Side-chain replacements in a minibinder against an HPt domain-containing protein

The target is an HPt domain-containing protein from Bacteriovoracales.

Target sequence: MGKIIDHAQLNEAVDNDQDVIDVIAQTYLDTYEELYSALKNAYDEKAPDELSRAAHTLKGAISMFFNEALANELQKLEIEAKEGKIRIEASDIEQIKDTLDMLATELKELISDN

Starting binder: MSEEEREDMKERLEEILEKFLERAEELIERYEETGDEEVLKRLKSRYSAMFAVATGYDMYDPDPEFLERVEEARERVEEALEQ

Structure prediction before any mutation:
Amino acid sequence: MGKIIDHAQLNEAVDNDQDVIDVIAQTYLDTYEELYSALKNAYDEKAPDELSRAAHTLKGAISMFFNEALANELQKLEIEAKEGKIRIEASDIEQIKDTLDMLATELKELISDN
Amino acid sequence: MSEEEREDMKERLEEILEKFLERAEELIERYEETGDEEVLKRLKSRYSAMFAVATGYDMYDPDPEFLERVEEARERVEEALEQ
């Protein structure tokens, strides 16, 4: 049973169109590591403008999977970084990667079952 | 990914985005006419999907005029959702 994806909201958002789900899932799998690397690099360099943009982009990439906790964390990071503040800790950045990897695993299973 | 496969994905994402835009406009009108909370929930879901697909599309050498249309529509939906 998947814990990262809200399947009910995902299917509602795309009118139960499995082809749409497959395209979006493949897009995430193709791109998420690059999006995370941008976030990590901006954090490591303490570059607030880059960090805000990376958080915004990553928030977009995961939005249709309806993980409220992840989306809220990325939004908070985006807003604070836009104000020039980097309050997130390195362990939180690494936890984001763990969550993105779990999402990737769930999406790979979703594509395989269809 | 081959260049042919990348172009195909770009076209698929454009088709999906067009459908999402049309549905979002319909939901905005319906919500403005009815105040139905269920319609608002559907609009929120559609916004999230539009955001995700647009983010992916941006990575596939997007048509800048189409991307601008999508971003403007997302802003209109976001304003309707104002939180």

All structures and outcomes here come from computational prediction, and none has been checked by experiment.

The first variant changes the binder's M to A at position 9, F to I at 51 and Y to L at 60. The modelled interface deteriorates sharply. In the starting design, M9 on the first helix rests against target Q26, F51 on the second lies across target H56, K59, G60 and S63, and Y60 in the following loop hydrogen bonds to target D30. The variant cannot be placed reliably, so there are no new contacts to read and no one replacement to blame.

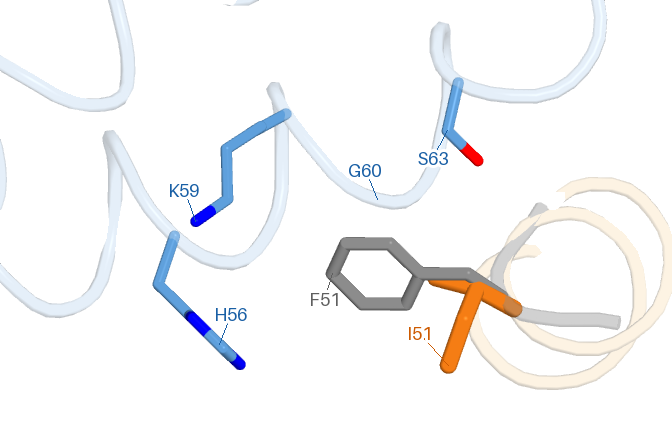
F to I at binder position 51 beside target H56, K59, G60 and S63, with the old side chain gray, the new one orange and target residues blue. These views use one predicted model apiece and draw its polar contacts as dashes; only those that persist from model to model count as bonds in the text.

Returning to the start, the next variant combines F to N at position 20, S to R at 45 and A to R at 52. Again the modelled interface deteriorates greatly. F20 had covered target V20, S45 sat against target A13, and A52 touched target M64 while making a backbone hydrogen bond with target G60. No dependable pose emerges. Arginines may crowd places that held small residues, though losing the phenylalanine could matter too.

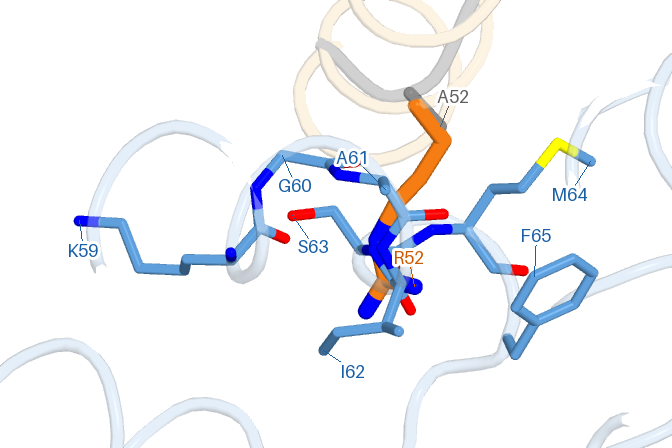
A to R at position 52, with the variant overlaid on the earlier design's pose, beside target residues K59 through F65.

With R to L at position 42, the modelled interface is essentially unchanged. Both side chains, on the second helix, merely graze target E12, and elsewhere binder M1 reaches target D30 and binder R46 settles against target A13. Position 42 looks peripheral, and the starting design remains the running best.

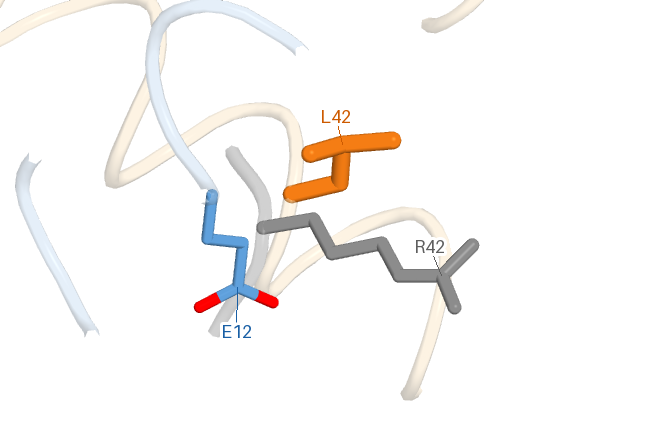
R to L at position 42, beside target E12.

Replacing F with P at position 20, F with I at 51 and M with L at 59 makes the modelled interface deteriorate severely. Besides the two phenylalanines, this gives up a flexible methionine that lay against target T31, E34 and L35. Proline lacks the amide hydrogen a helix needs and may distort the first one, but with no trustworthy pose and three simultaneous changes, that is conjecture.

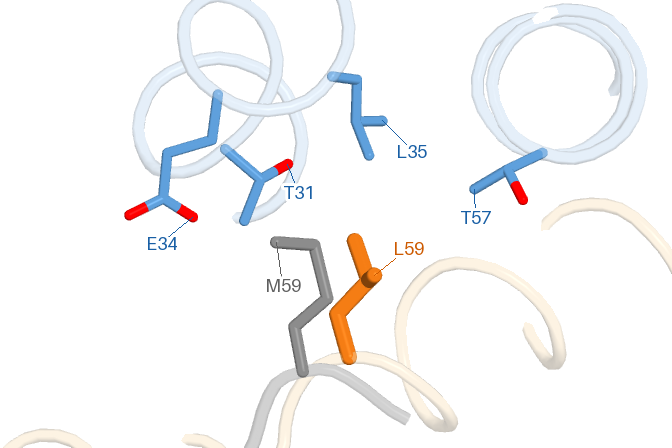
M to L at position 59, with target T31, E34, L35 and T57.

R to K at position 42 leaves the modelled interface about where it was. The lysine forms salt bridges with target E12 and D15, where arginine only brushed E12. Exposed charge pairs often earn little because water solvates them well, which may be the case here. The lysine is not kept.

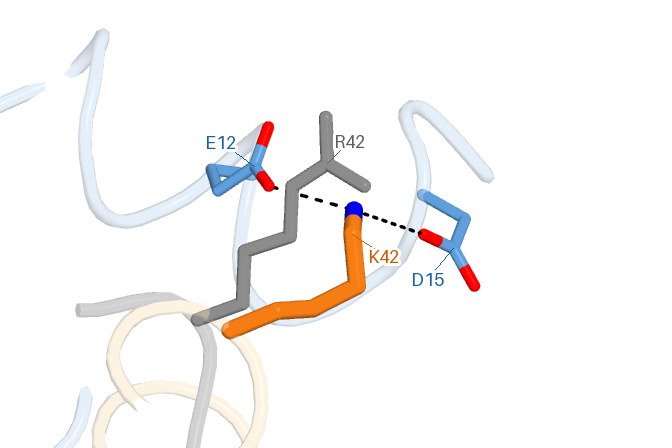
R to K at position 42, with target E12 and D15.

When L becomes E at position 13, the modelled interface deteriorates. The leucine, on the first helix, touched target V23, whereas the glutamate hydrogen bonds to target T27. The second helix adjusts too: F51 loses target K59, T55 loses target G60, S48 gains target M64, and Y60 switches its hydrogen bond from target D30 to E34. A charge seems a poor substitute for leucine beside this nonpolar surface.

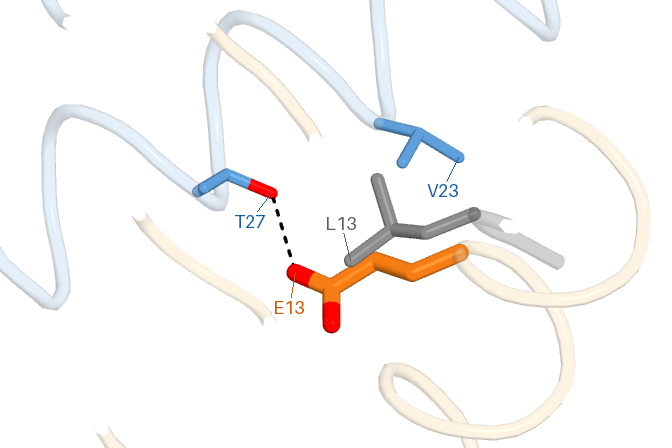
L to E at position 13, with target V23 and T27.

A to T at position 52 improves the modelled interface and becomes the running best. Threonine keeps alanine's backbone bond to target G60 and its contact with M64, adds hydrogen bonds to the target backbone at G60, S63 and M64, and touches A61. The binder's helix runs close to the target's main chain here, and a short side chain bearing a hydroxyl appears well suited to reaching it.

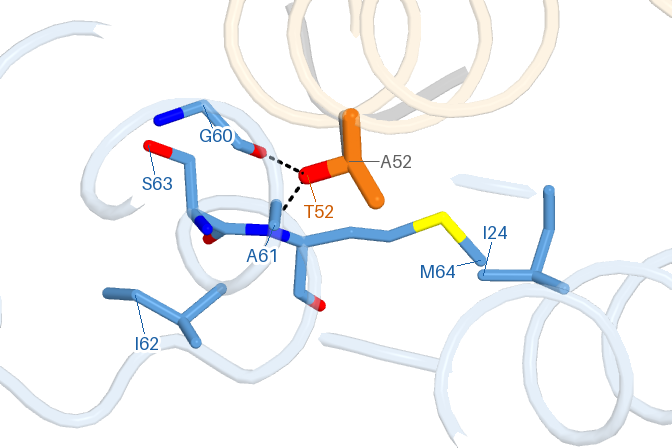
A to T at position 52, with target I24 and G60 through M64.

On that background come I to K at position 16, R to M at 46 and F to W at 51, and the modelled interface deteriorates markedly. I16 had covered target V20 and V23; lysine retains V20 but leaves V23, pairing with target D17 and D19. R46 had a hydrogen bond to the target's A13 backbone and a salt bridge with D15, neither of which methionine can reproduce. Tryptophan meets the same residues as F51 did. Elsewhere, binder R12 pairs with target D19, T52 reaches target I24, and T55 slips off target T57. The losses at 16 and 46 are plausible causes, though neither is isolated.

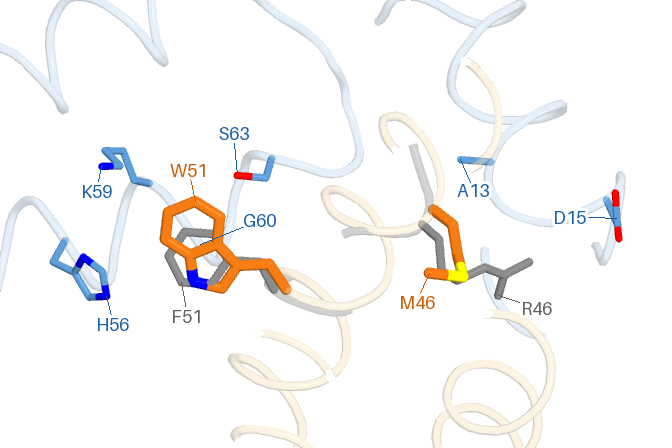
F to W at position 51 and R to M at 46, with target A13, D15, H56, K59, G60 and S63.

With G to F at position 56, the modelled interface improves, giving a new running best. Glycine, on the second helix, scarcely reached target T27, while the ring nestles among target I24, T27, Y28 and A61. Filling this largely nonpolar space apparently outweighs the loss of T52's backbone-to-backbone bond with target G60, L13's packing against target V23 and M59's against target E34.

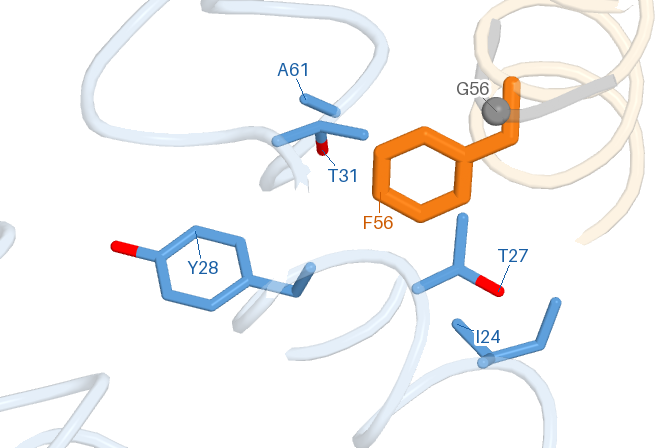
G to F at position 56, with target I24, T27, Y28, T31 and A61.

Shortening L to A at position 13 causes the modelled interface to deteriorate. By now the leucine only skims target V23 and I24, and alanine holds no lasting contact. An unfavorable approach of binder E38 to target E12 also disappears, so the contacts hardly explain the result. Since glutamate also did worse here, leucine may help by supporting the binder's own helix packing.

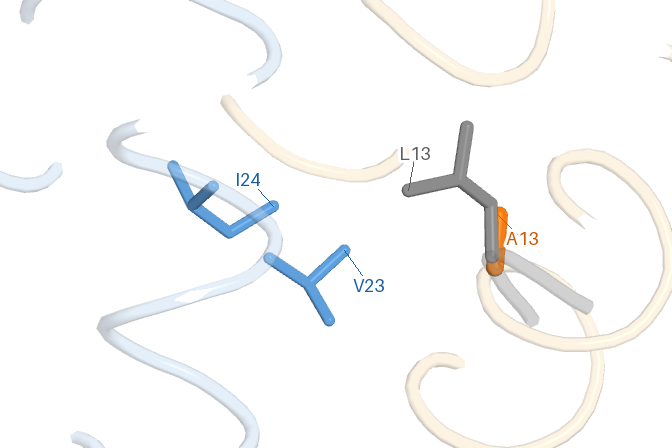
L to A at position 13, with target V23 and I24.

T to I at position 52 follows, and the modelled interface deteriorates drastically, leaving no credible pose. Isoleucine branches as threonine does, but it is larger and has no hydroxyl for the target backbone at G60, S63 and M64. Alanine lacked a hydroxyl too and was tolerated, so bulk is the likelier problem.

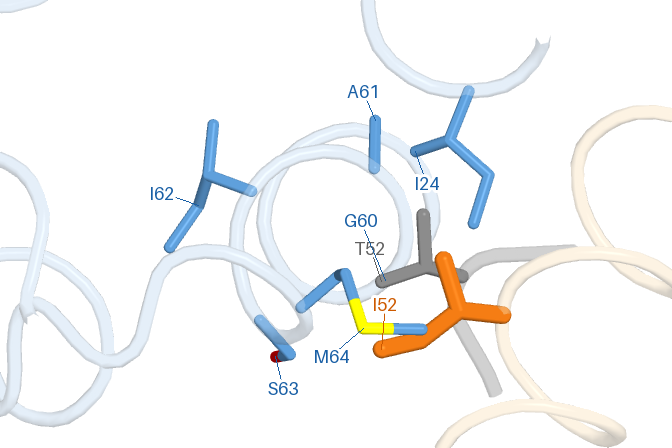
T to I at position 52, with target I24 and G60 through M64.

The next variant carries M to T at position 9, S to A at 45 and R to K at 46. The modelled interface improves, and all three pass into the running best. Position 9 stays marginal, with threonine grazing target T27 where methionine grazed V23 and T27. Alanine sits against target A13 as serine did, and lysine preserves the bond to the A13 backbone and the salt bridge with D15. Meanwhile binder R12 gains target V23, and R42 closes on target E12 to form a salt bridge. Alanine's preference for helices may help, but the credit cannot be divided.

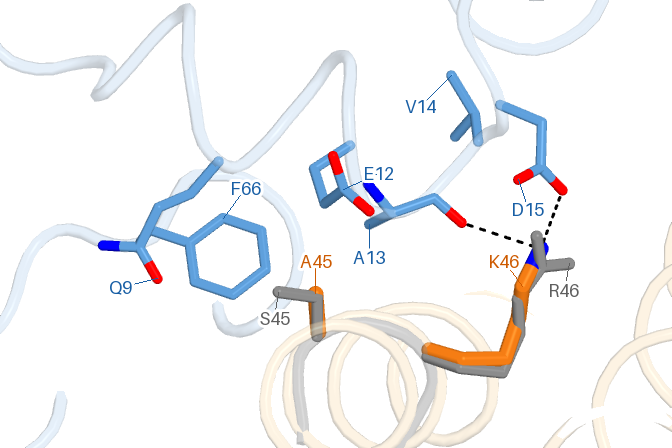
S to A at position 45 and R to K at 46, with target Q9, E12, A13, V14, D15 and F66.

K to Q at position 46, T to R at 55 and Y to Q at 60 together make the modelled interface deteriorate steeply. Q46 loses both polar links and only brushes target A13. R55 still meets target T57 and G60 but no longer A61, and Q60 abandons target T27 and T31, where the tyrosine had come to rest. Binder F20 and A45 also lose their packing, although R23 finds the target's E12 backbone. The damage is widespread and cannot be pinned on one replacement.

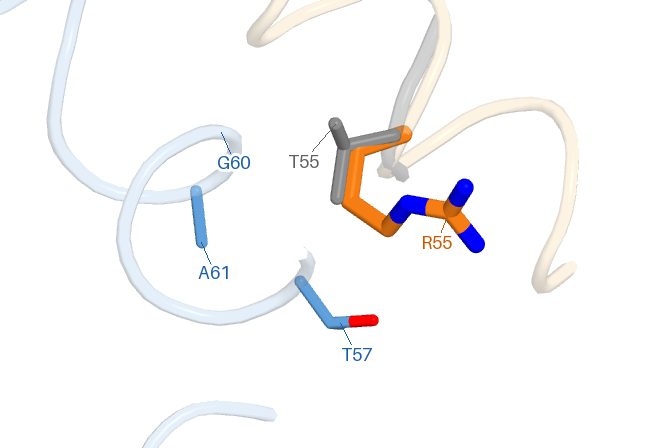
T to R at position 55, with target T57, G60 and A61.

After F to D at position 51, the modelled interface holds roughly steady. The ring's contacts with target H56, K59 and G60 give way to a hydrogen bond with target S63. This fairly polar patch seems to accept either chemistry, which cautions against blaming position 51 for the earlier combined losses. F51 stays.

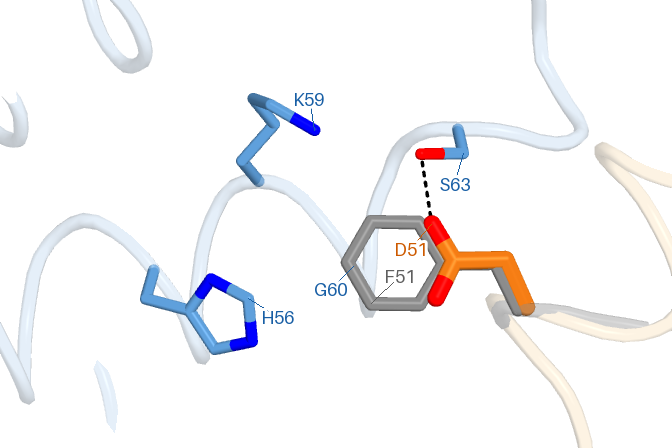
F to D at position 51, with target H56, K59, G60 and S63.

R to A at position 12 makes no appreciable difference to the modelled interface. Alanine touches target V23 just as arginine did, suggesting that the base of this first-helix side chain provides the contact. The running best keeps R12.

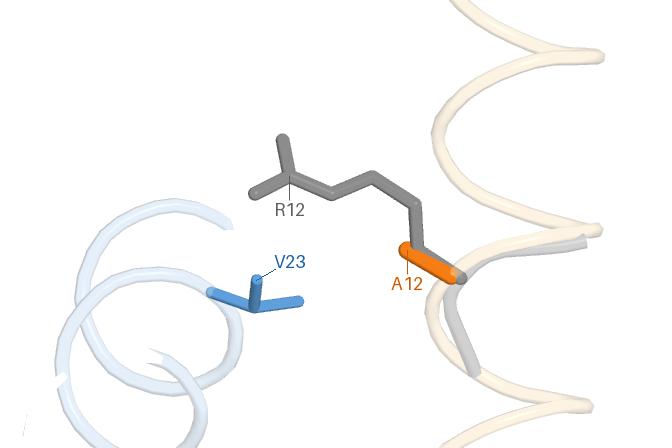
R to A at position 12, beside target V23.

With K to R at position 44, the modelled interface neither improves nor deteriorates noticeably. Neither side chain engages the target consistently from this spot on the second helix, and the replacement is dropped.

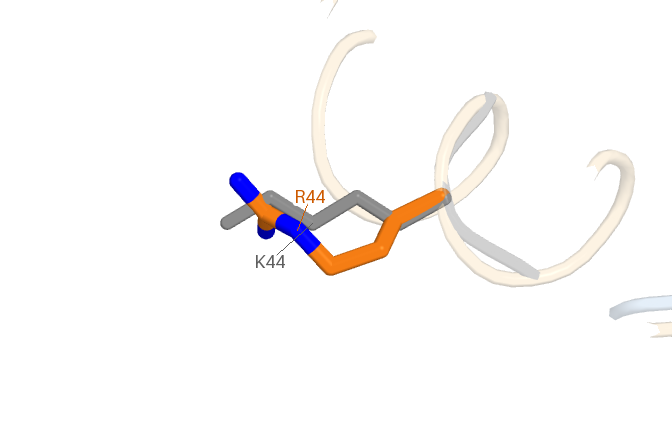
K to R at position 44, with no target residue near enough to be drawn.

The best design overall therefore carries T9, A45, K46, T52 and F56. Its modelled interface is confidently predicted and greatly improved over the start.

Final binder: MSEEEREDTKERLEEILEKFLERAEELIERYEETGDEEVLKRLKAKYSAMFTVATFYDMYDPDPEFLERVEEARERVEEALEQ

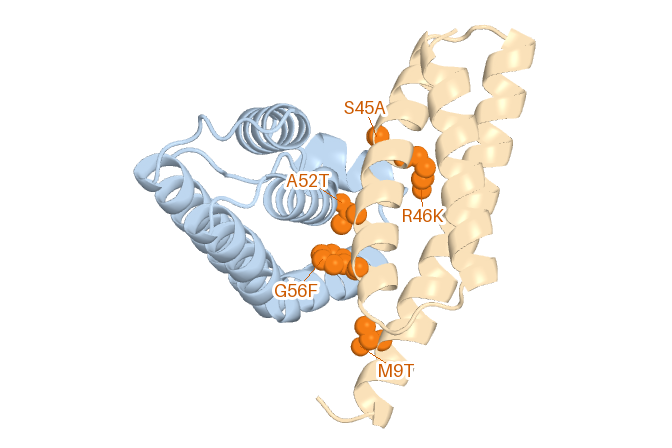
The final complex, with the target pale blue, the binder pale orange and side chains that differ from the start as orange spheres.

The predictions favor a binder whose second helix fits closely against this target. The clearest preferences are a small hydroxyl-bearing residue at binder position 52, facing the target backbone from G60 to M64, and an aromatic ring at 56, among target I24, T27, Y28 and A61. Leucine is preferred at 13. Less certainly, since the evidence comes from combined replacements, the predictions favor a small residue at 45 and a positive one at 46 beside target A13 and D15, nonpolar side chains at 16 and 20 over target V20 and V23, and retention of T55, M59 and Y60. Positions 12, 42, 44 and 51 tolerate the single replacements tried, and extra salt bridges alone bring no predicted gain. The main things to avoid are added bulk at 52, a charged or shortened side chain at 13 and, probably, loss of the positive charge at 46.